Nanobody designs against a YbjN domain-containing protein

The target was a YbjN domain-containing protein with the sequence: MPNGHSHDAAPAGNKLTIERLEESLERLGYAFVEDDDTPNVLRARFDHYPFTFAVAGEHSHILVVRGRWDELLSVQQKLEATRLCNHWNMERMWPKVYVRRENDSALGVYGELVFDYYYGVSDEAIDRAITCALSTTVAFFSSLSSQVSDQDEADT

The starting nanobody, numbered sequentially rather than by an antibody scheme, was: QVQLQESGGGLVQPGGSLRLSCAASGDLRRVVSVGWYRQAPGHQRELVAVKSQGSYTKYTESVKGRFTISRDNARKMVYLQMNSLKPEDTAVYYCNAKKLTARDDFGGDEDYWGQGTQVTVSS

Folding the sequences together gives this model.
């Protein structure tokens, strides 16, 4: 344990909670489910892409919104997929995008936003965070789908 | 549990129109997409149209421009407007809803189906 660190409770006010995240999704009219295996994680699907919404951090103060592209790439596409993700990250503010090996033969592509609400967060800010994360991540996936399609056409 | 009941099928001449309706009931809170599938004799069931939460709508190529999926959330109805019908559209049409599961698998949605409604396009 680091010595000298404060043991103060999280600031009073509008703390992020999983219940408030659920309420936000309900206000926005979005269907979701609680994850079976992982507490403080909600699962959903938007525009056919799987998404998760998580409350994380030692003080339950971090909102993580993560989407996965609905297709899998072969591991032989890793360098090109990484280049596409780097290009997006360099040119766009949101989301953070990356590839991840899913198994011996396949890569997944992800978009992710992370928000730090240590000092609390309003309902309106939660709603905006969710809609921003969804819209920017779907925009990335749409861009990715278009670029992969162009590669297929070049090969024919 | 989700229950789906189709209606509006029938016999129509080529070039005609039909509107299929699907009444949804039960626990709809976790339904993330609705759609229409069809199955002709001797063929596998195929996607016709799907509408997912967000802005995603997809049609199979053979019906693009002729069919329109829509939904009325207040009435818990899903519709398929079918215009410019052709004999190859003859099939049983099934309403579908996909409900999220609590599993961690991204492909783990539950499918619910109606009983189907016959559409026959005869020359």
């Amino acid at each position: 344990m680091p010595n000298g660190h404060s043991h103060d409770a999280a600031p009073a006010g509008n703390k992020l909670t999983i219940e408030r995240l659920e309420e936000s999704l309900e206000r926005l009219g979005y269907a979701f489910v609680e994850d079976d295996d992982t507490p403080n994680v909600l699962r959903a699907r938007f525009d056919h892409y799987p998404f998760t919404f998580a409350v994380a951090g030692e003080h339950s103060h971090i909102l993580v919104v993560r989407g996965r592209w609905d297709e899998l790439l072969s591991v032989q596409q890793k360098l090109e997929a990484t280049r596409l993700c780097n290009h997006w990250n360099m040119e766009r503010m949101w989301p953070k995008v990356y590839v991840r090996r899913e198994n011996d033969s396949a890569l997944g592509v992800y978009g992710e936003l992370v928000f730090d609400y240590y000092y609390g967060v309003s309902d309106e800010a939660i709603d905006r965070a969710i809609t921003c994360a969804l819209s920017t991540t779907v925009a990335f996936f749409s861009s990715l789908s278009s670029q992969v399609s162009d590669q297929d056409e070049a090969d024919t | 549990q989700v229950q789906l009941q189709e209606s509006g099928g029938g016999l129509v001449q080529p070039g005609g129109s039909l509107r299929l309706s699907c009444a949804a009931s039960g626990d709809l809170r976790r339904v993330v997409s609705v759609g229409w599938y069809r199955q002709a004799p001797g063929h596998q069931r195929e996607l016709v149209a799907v509408k997912s939460q967000g802005s995603y709508t997809k049609y199979t190529e053979s019906v693009k421009g002729r069919f329109t999926i829509s939904r009325d959330n207040a009435r818990k109805m899903v519709y398929l407007q079918m215009n410019s019908l052709k004999p190859e559209d003859t099939a049983v049409y099934y309403c579908n809803a996909k409900k999220l599961t609590a599993r961690d698998d991204f492909g783990g949605d539950e499918d619910y189906w109606g009983q189907g409604t016959q559409v026959t396009v005869s020359s």

All structures and binding outcomes here were computed, and none was measured in an experiment.

The first design swapped aspartate 109 to threonine in the nanobody's CDR3 loop and was predicted to impair binding. Asp109 had lain against the target's Arg45 and formed a salt bridge with it. With threonine, the nanobody could not be placed reliably on the target. A neutral side chain cannot replace that charge pairing, which probably explained the loss. The starting sequence remained the incumbent.

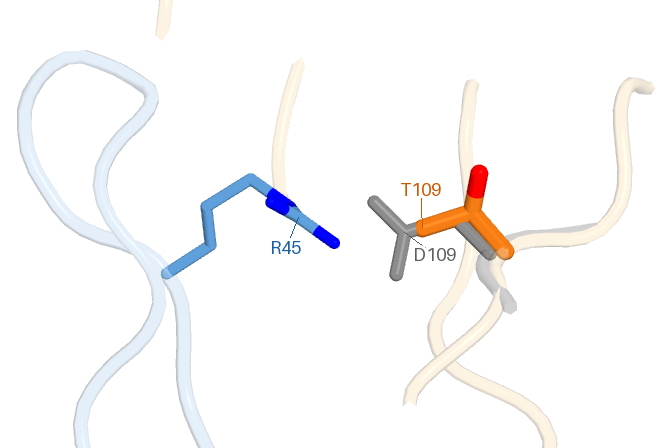
Aspartate 109 (gray) to threonine (orange), with the variant laid onto the earlier pose and the target's Arg45 in blue. These views use one predicted model apiece and draw its polar contacts as dashes; the description keeps to bonds found in a majority of the models.

Changing phenylalanine 106 to leucine, also in CDR3, left predicted binding about the same. The ring had rested on the target's Arg68. Leucine kept that contact and reached Asp70, while the backbones of nanobody residues 105 and 106 gained hydrogen bonds to the target's Arg45. An aromatic ring therefore seemed dispensable, but the added contacts brought no clear benefit, and the swap was not kept.

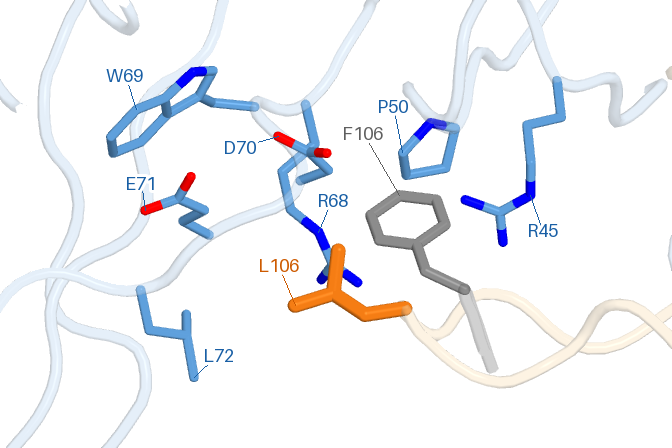
Phenylalanine 106 to leucine, with target residues including Arg45, Arg68 and Asp70.

A swap of arginine 103 to leucine in CDR3 was predicted to impair binding. Arg103 had hydrogen-bonded through its backbone to the target's Arg43, and the leucine design had no dependable binding geometry. Leucine has the same backbone groups, so that bond alone did not explain the result. Losing a positive charge near the target's acidic Asp36 may have mattered. Arginine stayed.

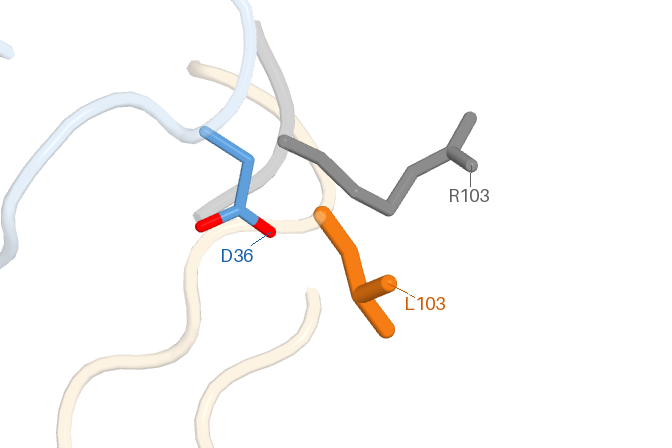
Arginine 103 to leucine, shown with the target's Asp36.

Next door, aspartate 104 to glutamine made no appreciable difference to predicted binding. Aspartate had only grazed the target's Arg43, and glutamine brushed Asp35 and Arg43 just as lightly. Neither side chain appeared to contribute much in this pose, and the incumbent stood.

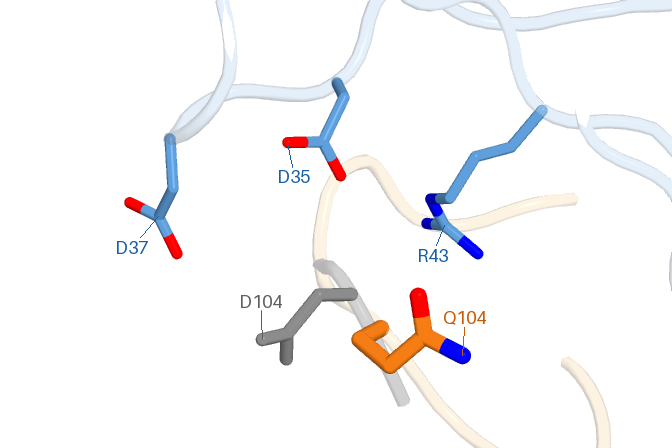
Aspartate 104 to glutamine near the target's Asp35, Asp37 and Arg43.

In CDR1, arginine 30 to asparagine was predicted to impair binding. Arg30 had leaned on the target's Val33, whereas the new design gave only an uncertain placement. Short, polar asparagine was plausibly a poorer partner for valine than the hydrocarbon stretch of arginine. The swap was dropped.

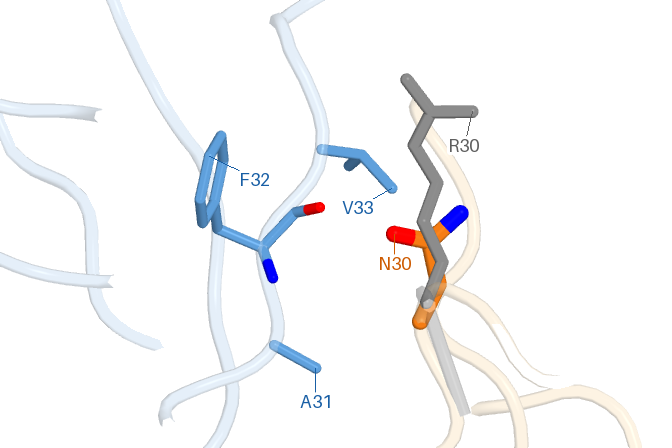
Arginine 30 to asparagine beside the target's Ala31, Phe32 and Val33.

The next design combined serine 52 to threonine in CDR2 with arginine 103 to tyrosine. Together they were predicted to impair binding. In the incumbent, Ser52 made only glancing contact with the target's Asp47, and Arg103 supplied its backbone bond to the target's Arg43. No trustworthy complex emerged for the pair, which was discarded. The result echoed the earlier loss of Arg103, although the threonine could also have contributed.

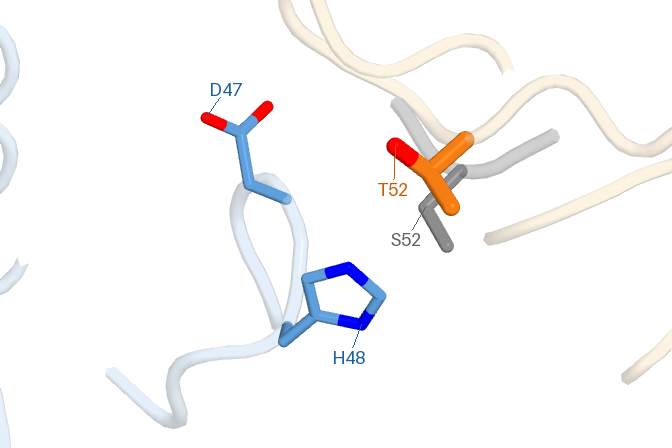
Serine 52 to threonine beside the target's Asp47 and His48.

Threonine 101 to isoleucine and arginine 103 to tryptophan, made together in CDR3, were predicted to impair binding. Thr101 had skimmed the target's Val33 and Arg43, close to the backbone bond made by Arg103. The new model was too uncertain for contacts to be read. Hydrophobic bulk may have suited this largely charged patch poorly, but the two effects could not be separated. Neither swap was retained.

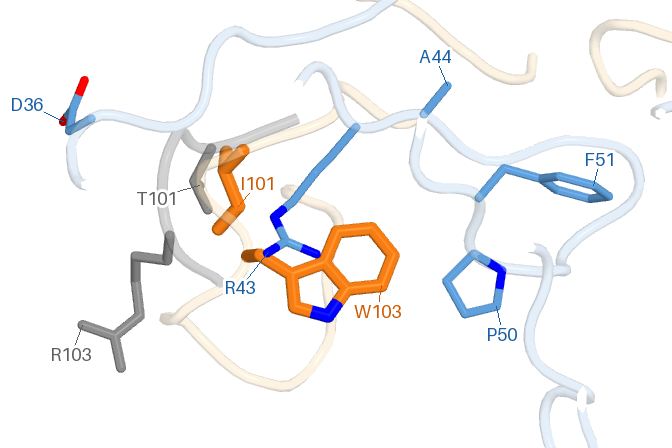
Threonine 101 to isoleucine and arginine 103 to tryptophan, with target residues including Asp36, Arg43 and Pro50.

For leucine 100 to glutamate in CDR3, the prediction was impaired binding. Leu100 had nestled against the target's Phe32, Val33 and Ala44, and with glutamate no convincing pose was found. Pressing a carboxylate onto that nonpolar patch would likely strip away its water with little compensation. Leucine was kept.

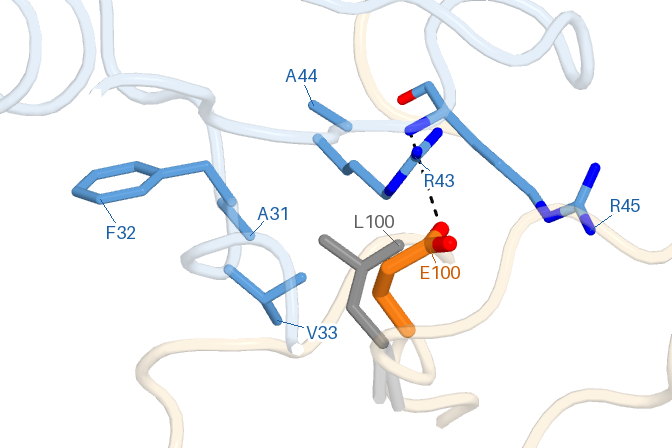
Leucine 100 to glutamate among target residues including Phe32, Val33 and Ala44.

Predicted binding was essentially unchanged by alanine 102 to proline in CDR3. Both residues sat against the target's Asp36, and proline added a hydrogen bond from its backbone to the target's Arg43. The loop apparently tolerated the rigid ring without profiting from it, so the incumbent held.

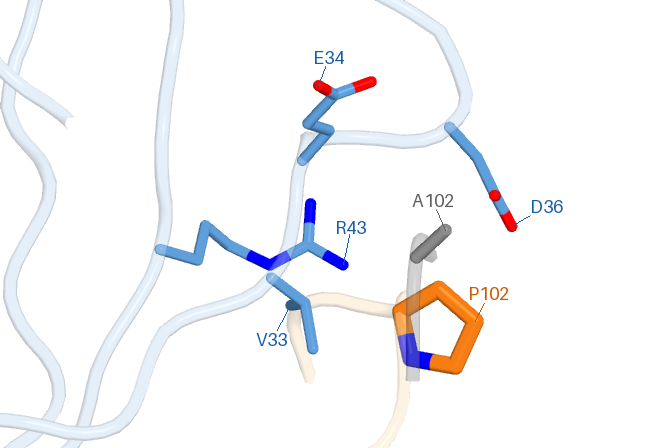
Alanine 102 to proline, with the target's Val33, Glu34, Asp36 and Arg43.

Arginine 29 to tyrosine in CDR1 was paired with arginine 103 to alanine, a combination predicted to impair binding. Arg29 had scarcely reached the target's Ala31. The design could not be positioned with confidence, leaving the fate of the backbone bond at 103 unknown, and it was set aside. Small, aliphatic and aromatic replacements for Arg103 had now all appeared in poorer designs. That suggested a need for arginine itself, though only leucine had been tested alone.

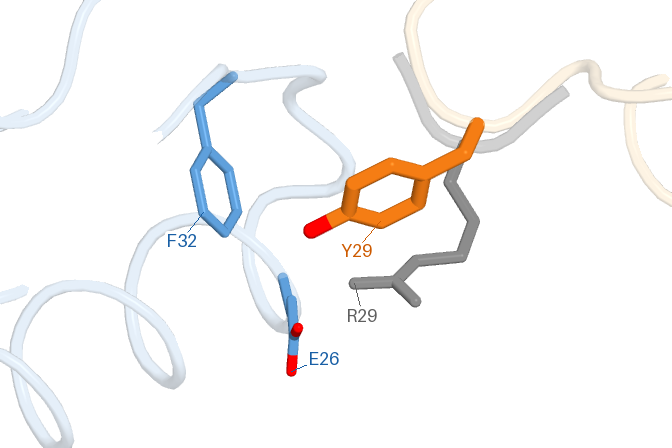
Arginine 29 to tyrosine, with the target's Glu26 and Phe32.

Swapping threonine 101 to arginine was predicted to improve binding. Where threonine had made marginal contact with the target's Val33 and Arg43, Arg101 hydrogen-bonded to Arg43 through its own backbone. The side chain may thus have acted indirectly, by adjusting the loop or adding positive charge near an acidic stretch of the target. This design became the incumbent.

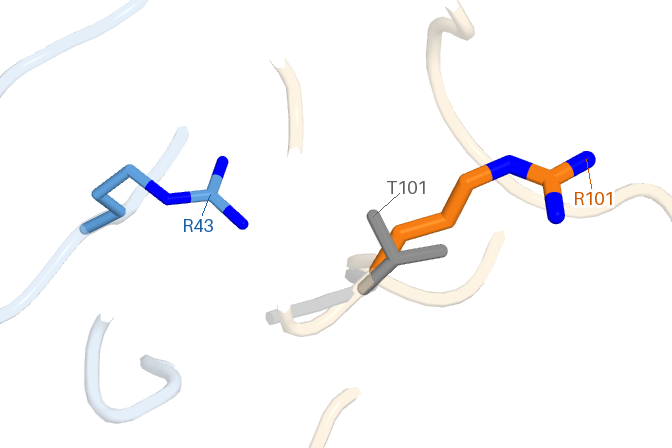
Threonine 101 to arginine beside the target's Arg43.

On that background, arginine 30 to threonine and serine 52 to alanine were jointly predicted to improve binding. Thr30 preserved the contact with the target's Val33, perhaps helped by a methyl group that asparagine had lacked. In the incumbent, Ser52 had come to rest on the target's Asp47 and hydrogen-bond to its backbone. Alanine kept the packing and gave up the bond. These contacts did not explain the gain, and neither swap could be credited alone. Both were carried forward with Arg101.

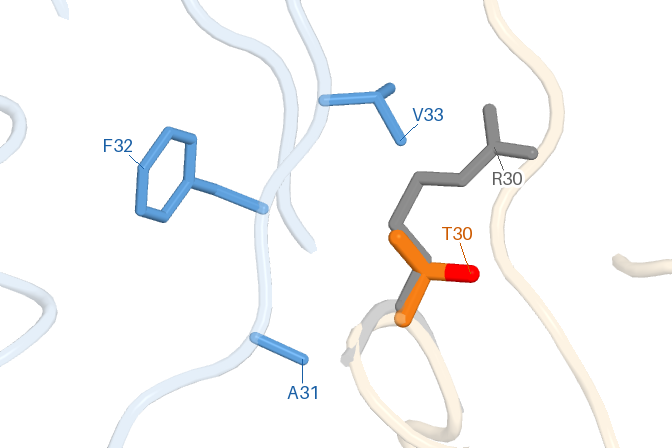
Arginine 30 to threonine beside the target's Ala31, Phe32 and Val33.

Alanine 52 to lysine came next, along with arginine 101 to glutamate, and the pair was predicted to impair binding. Lys52 touched the target's His48 as well as Asp47, and the nanobody's Ser55 gained a hydrogen bond to Asp47. Arg101 by now only brushed the target's Val33 and Arg43, and glutamate retained just the faint Val33 contact. Elsewhere, the nanobody's Val32 and Ala102 lost their packing on the target's Arg45 and Asp36, respectively. Those losses may have outweighed the gains in CDR2, though either swap could have been responsible. The incumbent was unchanged.

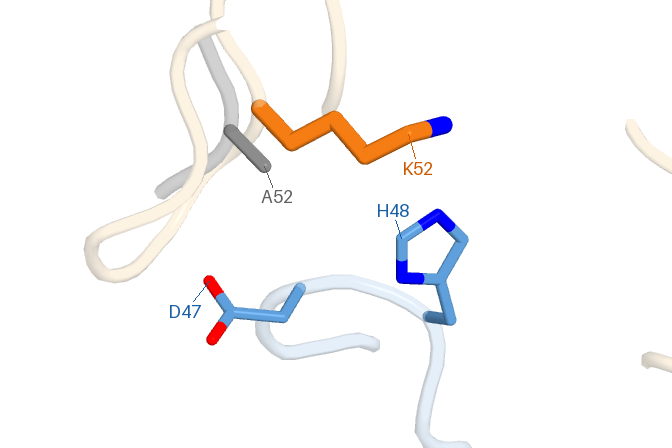
Alanine 52 to lysine beside the target's Asp47 and His48.

With alanine 102 to glycine, binding was predicted to improve. In the incumbent, Ala102 both packed against the target's Asp36 and shared a backbone-to-backbone hydrogen bond with it. Glycine lost the packing but held the bond. Its flexibility may have let CDR3 settle more comfortably, although rigid proline had done no harm in the starting design, so the cause remained uncertain. Gly102 joined the incumbent.

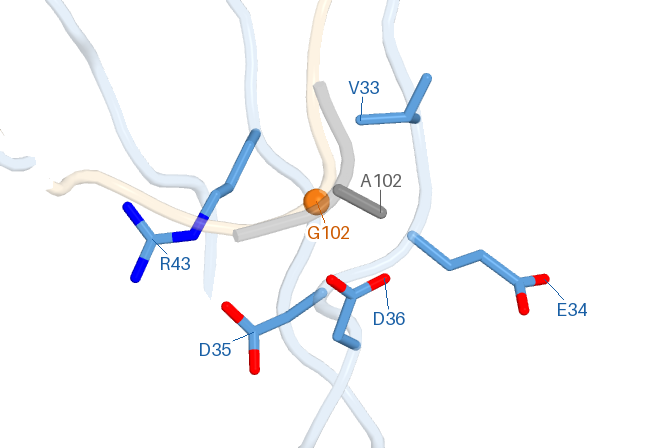
Alanine 102 to glycine, with the target's Val33 through Asp36 and Arg43.

In CDR2, glutamine 53 to valine was predicted to impair binding severely. Gln53 had fitted against the target's Tyr30, Ala31 and Phe46. Its side chain hydrogen-bonded to the backbones of Ala31 and Arg45, and its own backbone paired with that of Asp47. The valine design yielded no credible arrangement of the complex. Valine has neither glutamine's reach nor its amide, so the swap probably removed a central anchor. It was rejected.

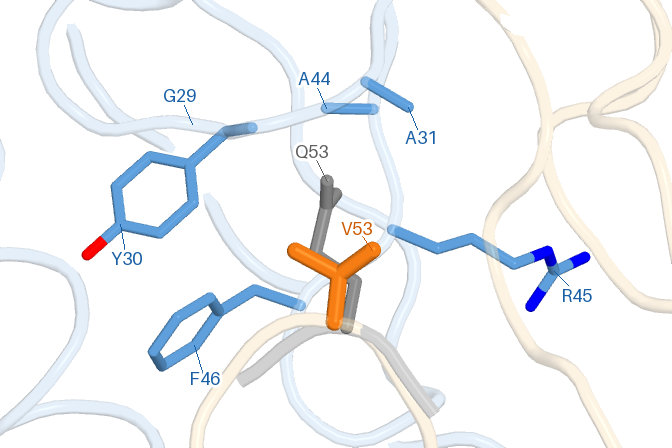
Glutamine 53 to valine among target residues including Tyr30, Ala31, Arg45 and Phe46.

The best design overall carried arginine 30 to threonine, serine 52 to alanine, threonine 101 to arginine and alanine 102 to glycine. Together these swaps were predicted to improve binding greatly over the start, and the interface was modelled with confidence.

Its sequence was: QVQLQESGGGLVQPGGSLRLSCAASGDLRTVVSVGWYRQAPGHQRELVAVKAQGSYTKYTESVKGRFTISRDNARKMVYLQMNSLKPEDTAVYYCNAKKLRGRDDFGGDEDYWGQGTQVTVSS

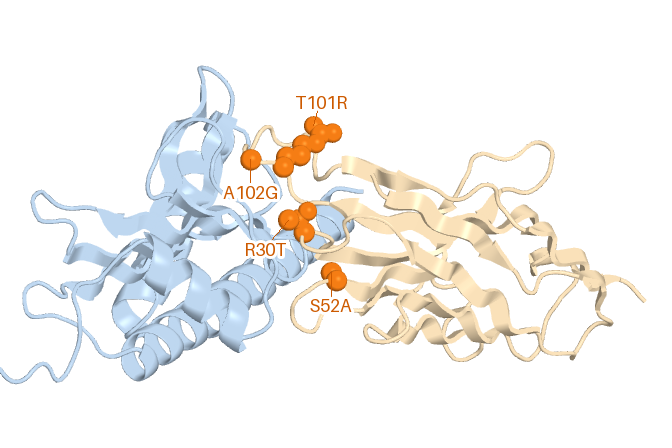
The whole final complex, with the target in pale blue, the nanobody in pale orange and the side chains that differ from the start as orange spheres.

Against this target, the predictions favored a long hydrogen-bonding side chain at nanobody position 53, where glutamine reached the target's backbone. They also favored hydrophobic Leu100 on the patch around the target's Phe32, Val33 and Ala44, and acidic Asp109 opposite the target's Arg45. In the final model, the nanobody's Arg103 and Asp104 formed further salt bridges with the target's Asp36 and Arg68, respectively, although Asp104 had been replaceable at the start. The nanobody's Ser55 and Tyr56, never varied, held the target's Asp47 through their backbones.

Around these anchors, the favored nanobody had threonine at 30 together with alanine at 52, arginine at 101 and glycine at 102, while phenylalanine and leucine had served about equally at 106. The predictions argued against valine at 53, a negative charge at 100, asparagine at 30, lysine at 52 combined with glutamate at 101, and removing the charge at 103 or 109.